User: The target is the ribosome assembly RNA-binding protein YhbY: MAARKPLTSEDKKRLRGIGHDLKPIVTIGGNGVTEGVLAELDRALTDHELIKLKIAAGERDDRQPVIDYVTAETRCELVASIGKIALLYRRNPKADPKKSNVR

The starting nanobody, numbered sequentially like the target, is: QLQLVESGGGLVQAGGSMRLSCAASGTLVVKYMGWHRQAPGKQRELVARISRRITDYDDSVKGRFTISRDNTKNTVYLQMNSLKVEDTAVYYCAAIAGTSRYSDSLKVYWGQGTQVTVSS

This is the structural model for those sequences.
């Protein structure tokens, strides 16, 4: 299984700048992390490469394990988290430039 | 139902080593396990995590701590070397688990914690 390349501090700074104006397009609600949520995350990361995830329900202490799990499952990087929002990145060399938030 | 049982905590001198264990028992399918810690007056923070895809550490413990798992027992370990007084905390195991491999409702489970005290 191929290892993911770590983002540098400068990569994360650039991505945070781009991500500042993004709206969350995937939400984890009261049903928690489901196969549907993971599929939605995978499609969003494939299309847009940089997205915001909102963790709308659950206890504050549960947010970190949830983020850790979804990033492991989707093989994406956590760029930043603030409150209930996690900014997630996964490079797709074949991404459509019209759909990607980073091209 | 899922029970997380931490063990291995206690008192250790600075520079010493200690190994924590977290065993998950019950009928739930465990997808993820991690170690967190909460020092006096601080928020609970991630120390190390392990899944089938990644292993990752907080910068403050890299090179000193190693997380590992026994794939047959839903058990994870945290080997802690070169312990510092700053590592003193209650260490908690966290898991993400559901009723089946394709569970539609994964929940977060926490253990009750194990005290690690590092004396100078």

Expert: Every structure and outcome here reflects a computed view of the interface, not a laboratory measurement.

User: Would swapping the starting binder for K31F+R53N improve predicted binding?

Expert: No, it's a lateral change. Binder Phe31 rests on target Tyr69 as lysine did. Binder Asn53 removes a positive charge beside target Arg75 and hydrogen-bonds to it and to the backbone of Ala72 and Glu73, yet brings no net gain. The starting binder remains the parent sequence.

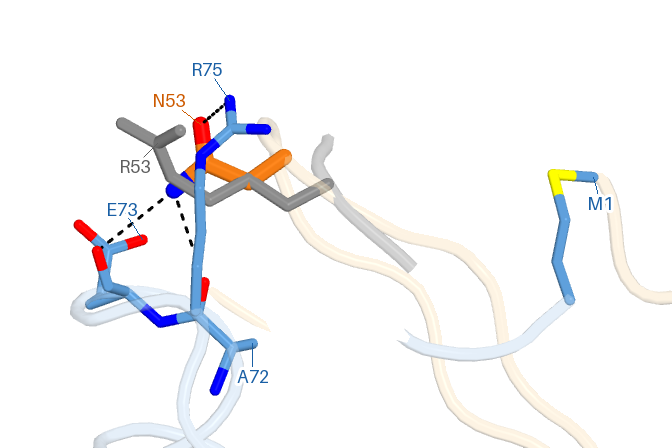
R53N near target Ala72, Glu73 and Arg75, with the old side chain gray, the new one orange and target residues blue. The close-ups each come from a single predicted structure, whose polar contacts are dashed; some don't hold up in repeat predictions, and the text doesn't count them.

User: Is predicted binding enhanced by I96V+V108F?

Expert: No, diminished. In the binder's CDR3, the shorter Val96 keeps target Tyr69 but loses Pro65, while Phe108 trades target Asp62 for Val66 and Tyr69. Either lost packing or added bulk could be responsible.

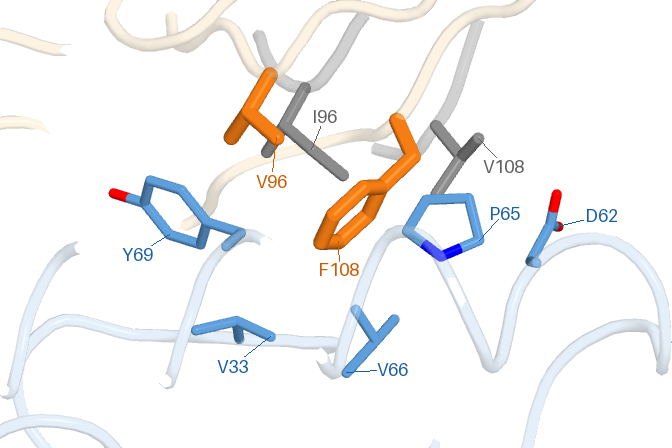
I96V+V108F with target Asp62, Pro65, Val66 and Tyr69.

User: True or false: Y32L strengthens modelled binding.

Expert: False; it is essentially unchanged. Binder Leu32, in CDR1, gives up tyrosine's contact with target Pro65 and hydrogen bond to Asp68. It still lies against target Asp68 and Tyr69, which may be what matters.

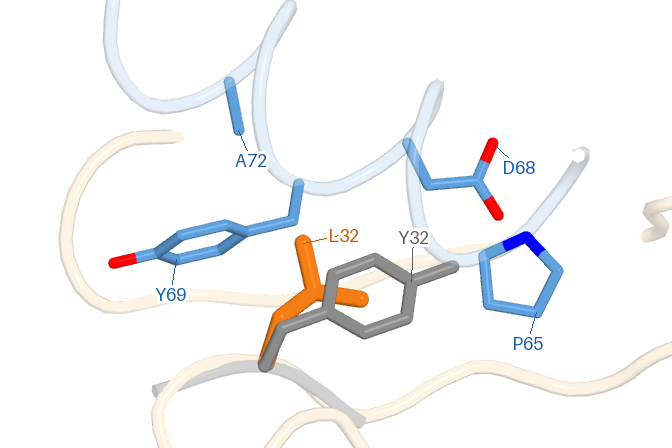
Y32L with target Pro65, Asp68, Tyr69 and Ala72.

User: Would moving to V108A improve the prediction?

Expert: Yes, a large improvement, and this becomes the parent sequence. Binder Ala108 touches target Asp62 and Pro65 just as valine did. The smaller side chain may let the binder settle better against the helix: its Arg49 now reaches target Ala72, and its Ser105 and Lys107 meet target loop residues Asn31 and Gly32, although a few other contacts disappear.

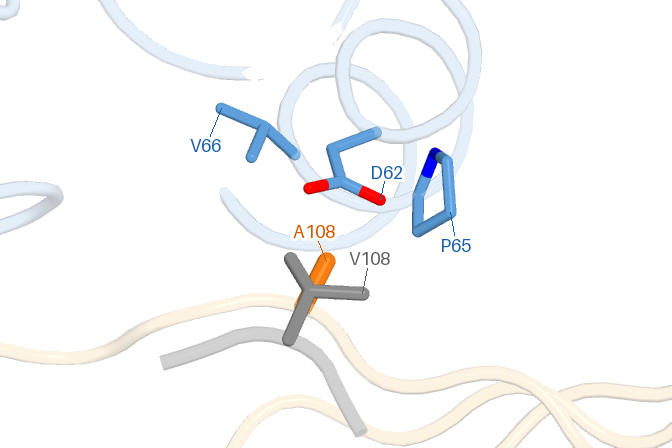
V108A with target Asp62, Pro65 and Val66.

User: Is computed binding enhanced by S51A+R53L?

Expert: Yes, enhanced, and both CDR2 substitutions carry forward. Binder residue 51 only grazes the target before and after. Binder Arg53 formed a salt bridge with target Glu73 in this parent sequence but sat near positive Arg75; leucine instead nestles against that arginine. Relief of repulsion may help, but neither substitution is tested alone.

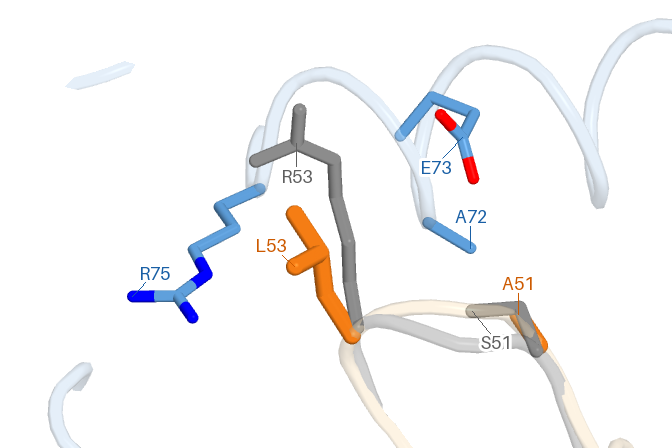
S51A+R53L with target Ala72, Glu73 and Arg75.

User: True or false: L53W+L106E strengthens predicted binding.

Expert: False; it gets much weaker. Binder Leu53 lay against target Arg75, and binder Leu106 against target Val33 and Tyr69. The variant cannot be placed reliably, so its contacts are unknown. A charge in that hydrophobic patch could be costly, as could tryptophan's bulk.

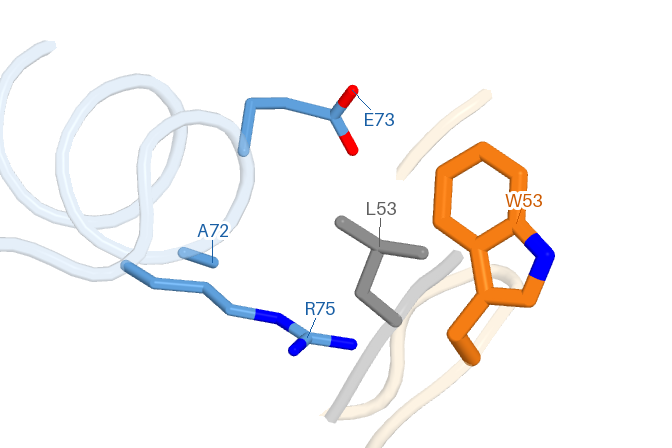
L53W laid onto the earlier design's pose, with target Ala72, Glu73 and Arg75.

User: Would replacing the parent sequence with Y32G+S105G improve modelled binding?

Expert: No, a large setback. Binder Gly32 has no side chain to cover target Asp68 and Tyr69. Binder Gly105 loses serine's hydrogen bond to the target Asn31 backbone and merely brushes that loop. This step alone cannot apportion the damage.

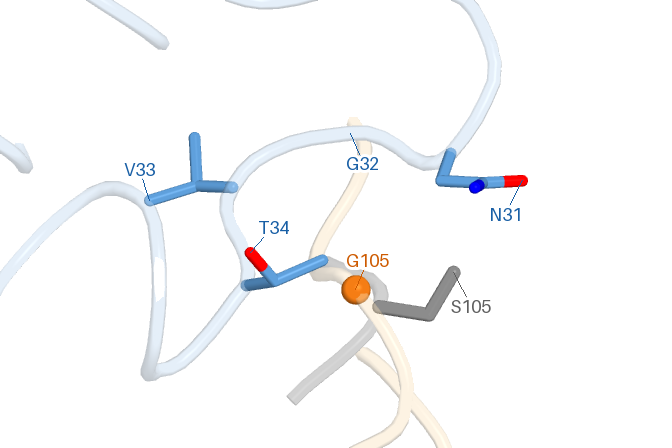
S105G with target Asn31, Gly32, Val33 and Thr34.

User: Is expected binding enhanced by A108N?

Expert: No, greatly diminished. Binder Asn108 keeps the contacts with target Asp62 and Pro65 and even adds a hydrogen bond to Asp62. That bond apparently cannot pay for fitting a larger, polar group into a tight space.

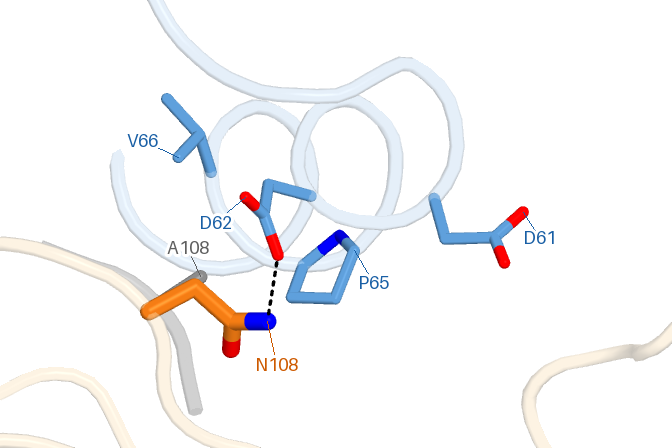
A108N with target Asp61, Asp62, Pro65 and Val66.

User: True or false: S105K strengthens computed binding.

Expert: False; it stays about level. Binder Lys105 leans on target Asn31 instead of hydrogen-bonding to its backbone, perhaps an even exchange.

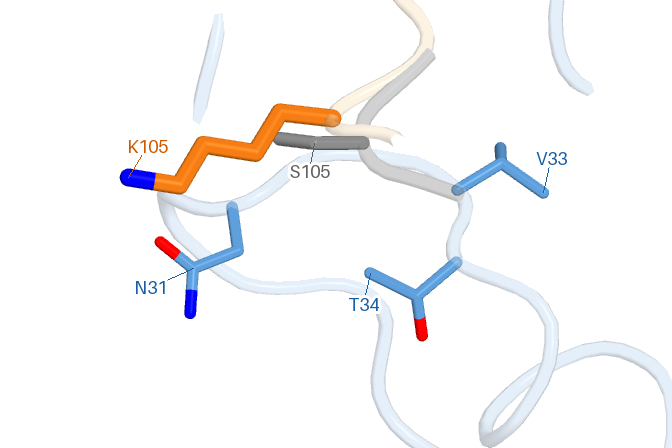
S105K with target Asn31, Val33 and Thr34.

User: Would switching to R52Y improve predicted binding?

Expert: No, a severe setback. Binder Arg52, in CDR2, formed a salt bridge with target Glu73, which neutral tyrosine cannot reproduce. No dependable placement emerges for the variant, so the lost charge pair is a likely but unconfirmed cause.

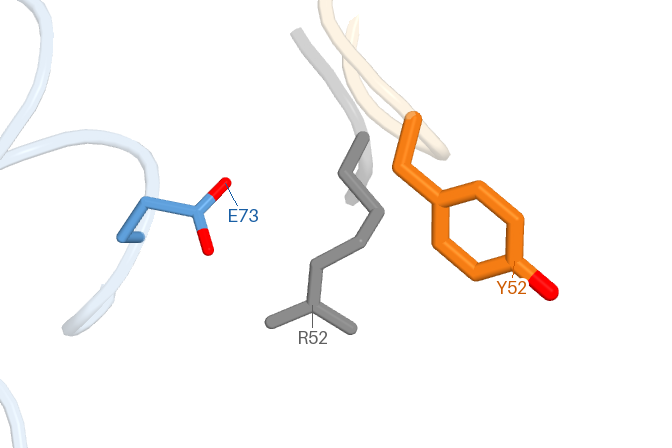
R52Y laid onto the earlier design's pose, with target Glu73.

User: Is modelled binding enhanced by S105L?

Expert: No, sharply diminished. Binder Leu105 loses the hydrogen bond to target Asn31 and finds no lasting contact, while neighbouring Leu106 loses its backbone bond to target Val33. Since lysine is tolerated, size alone is an unlikely cause; a branched, nonpolar side chain may upset the pairing of these loops.

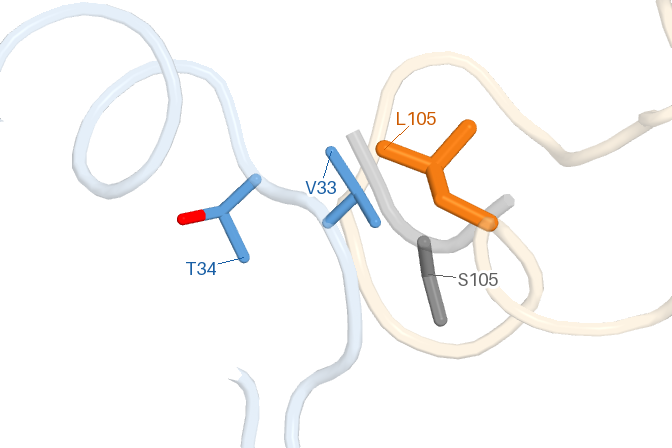
S105L with target Val33 and Thr34, the old binder laid onto the new pose.

User: True or false: A108L strengthens predicted binding.

Expert: False; it gets far weaker. Binder Leu108 still meets target Asp62 and Pro65, but binder Ile96 leaves that proline and binder Leu53 leaves target Arg75. Valine, asparagine and leucine all trail alanine, suggesting that size matters more here than polarity.

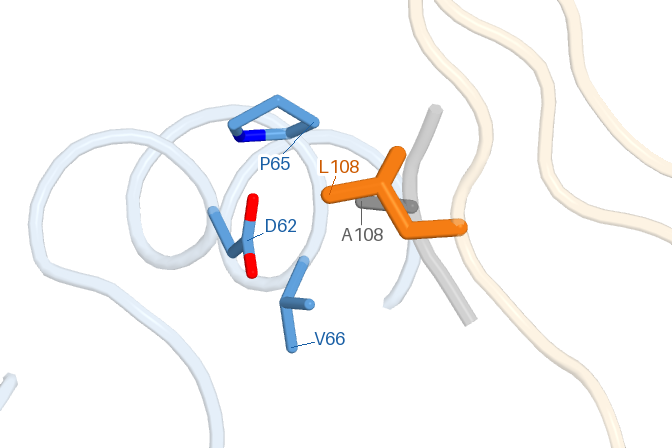
A108L with target Asp62, Pro65 and Val66.

User: Would adopting S105G alone improve computed binding?

Expert: Yes, an improvement, and it joins the parent sequence. Binder Gly105 replaces serine's hydrogen bond with a backbone-to-backbone bond to target Asn31, plausibly because glycine permits more backbone shapes. This also points to Y32G as the harmful part of the earlier pair.

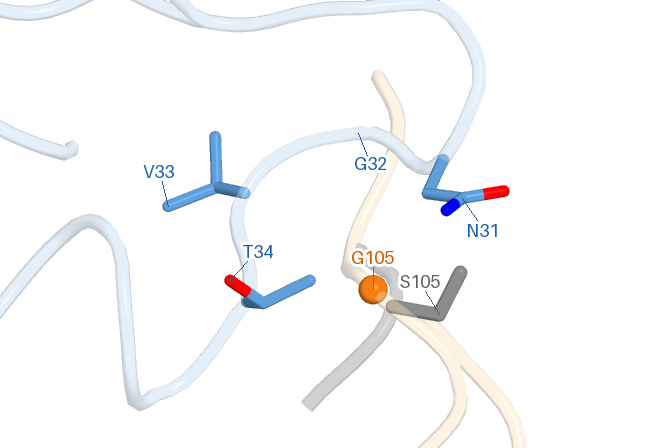
S105G with target Asn31, Gly32, Val33 and Thr34.

User: Is predicted binding enhanced by Y32K?

Expert: No, greatly diminished. The packing of binder Tyr32 against target Asp68 and Tyr69 is lost, and the binder docks differently, its lysine just skimming target Glu35, Leu38 and Tyr69. A flexible, charged side chain seems a poor replacement for the ring.

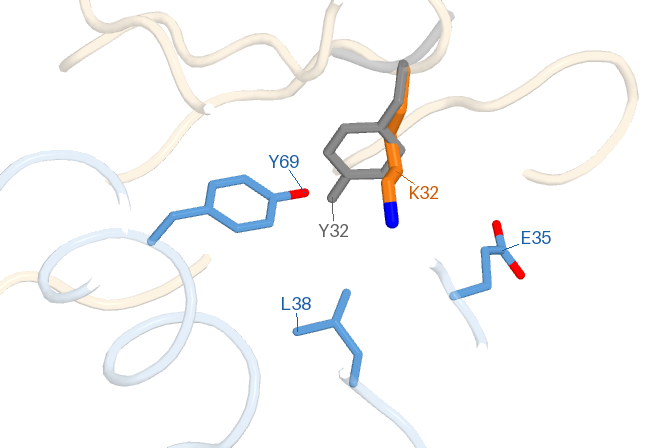
Y32K with target Glu35, Leu38 and Tyr69, the old binder laid onto the new pose.

User: True or false: Y32F strengthens modelled binding.

Expert: False; it gets weaker. Binder Phe32 keeps target Asp68 and Tyr69 and adds Ala72, so the contacts don't explain the decline. Only the hydroxyl is removed, yet leucine also lacks it and is tolerated in the starting binder.

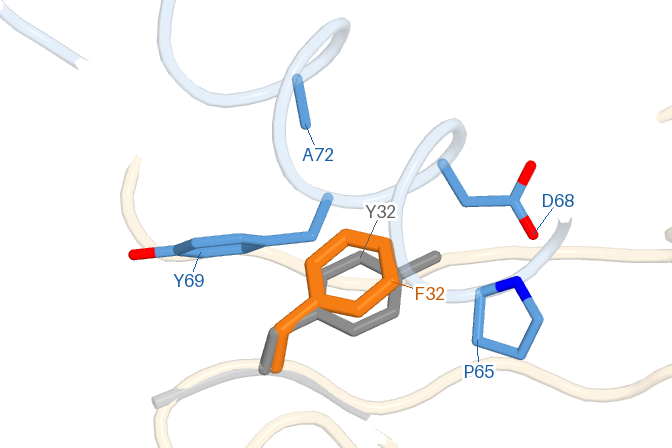
Y32F with target Pro65, Asp68, Tyr69 and Ala72.

User: Would swapping the parent sequence for A51T+I54V improve the prediction?

Expert: No, a setback. Binder Thr51 remains marginal to the interface, and binder Val54 touches target Ala72 as isoleucine did. However, binder Arg52 loses its salt bridge to target Glu73, and binder Leu53 its contact with target Arg75, suggesting that the pair shifts CDR2.

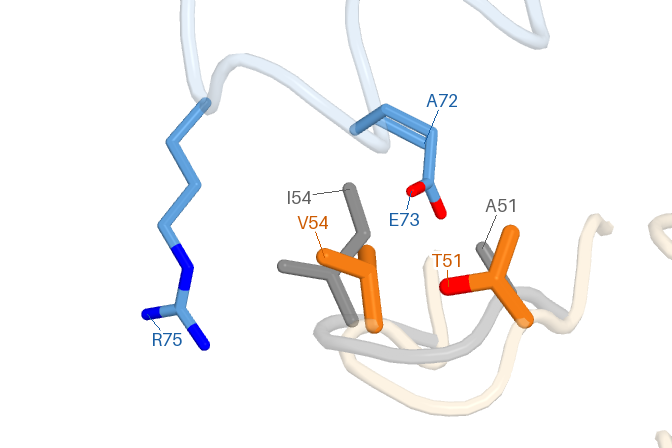
A51T+I54V with target Ala72, Glu73 and Arg75.

User: Is expected binding enhanced by R49W+G105Q?

Expert: No, severely diminished. Binder Arg49 hydrogen-bonded to target Thr71 and the Asp68 backbone, while binder Gly105 paired with target Asn31. The variant's position is uncertain. Tryptophan probably cannot reproduce arginine's bonds, and glutamine may restrict the loop, but their effects cannot be separated.

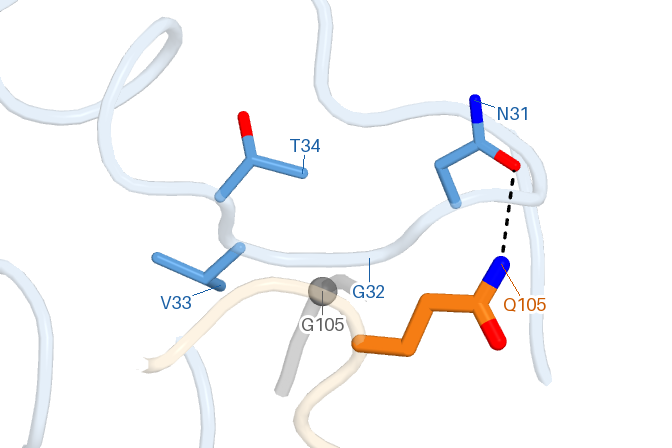
G105Q with target Asn31, Gly32, Val33 and Thr34.

User: True or false: L53R+I54V strengthens predicted binding.

Expert: False; it is essentially unchanged, so the parent sequence stays. Binder Arg53 keeps contact with target Arg75 despite their like charges, and binder Val54 retains target Ala72. Unless the substitutions offset each other, leucine is dispensable here, and A51T is the likelier cause of the A51T+I54V decline.

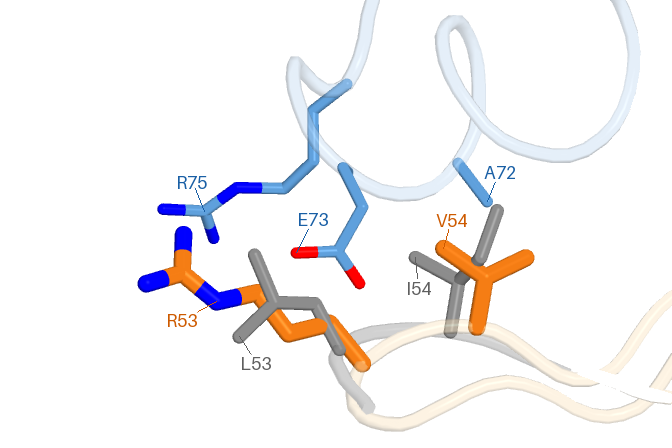
L53R+I54V with target Ala72, Glu73 and Arg75.

User: Which design ranks highest overall?

Expert: The one carrying S51A+R53L+S105G+V108A, which is predicted to bind far better than the start and has a confidently modelled interface.

Its sequence is: QLQLVESGGGLVQAGGSMRLSCAASGTLVVKYMGWHRQAPGKQRELVARIARLITDYDDSVKGRFTISRDNTKNTVYLQMNSLKVEDTAVYYCAAIAGTSRYSDGLKAYWGQGTQVTVSS

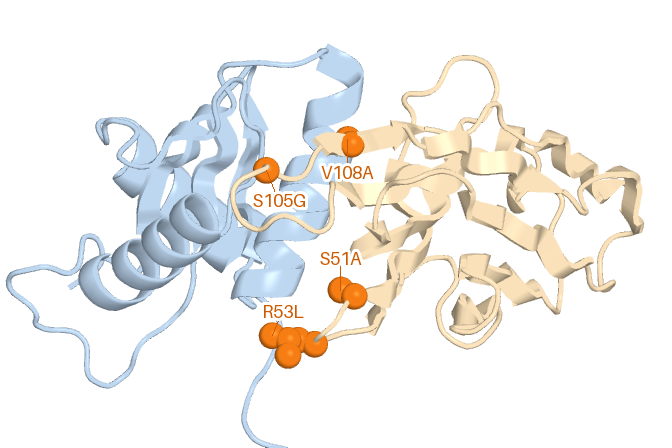
The final complex, with the target pale blue, the binder pale orange and side chains that differ from the start as orange spheres.

User: What does this target want from a binder?

Expert: The predictions favor a close fit along the target helix from Asp61 to Glu73. Binder position 108 does best with a small alanine against target Asp62 and Pro65, while binder Ile96, Leu106 and Trp110 supply hydrophobic packing around target Pro65 and Tyr69. Binder Tyr32 covers target Asp68 and Tyr69, with leucine a possible alternative.

In the binder's CDR2, they favor keeping Arg49 for hydrogen bonds and Arg52 for its salt bridge to target Glu73; position 53 appears more permissive. In CDR3, they favor Gly105, which with Leu106 pairs backbone to backbone with target Asn31 and Val33.

They disfavor larger side chains at binder position 108, glycine, lysine or phenylalanine at 32, tyrosine at 52 and leucine at 105. Tryptophan at 49 or 53, threonine at 51 and glutamate at 106 are suspect, though seen only in pairs. Extra hydrogen bonds alone do not ensure better predicted binding.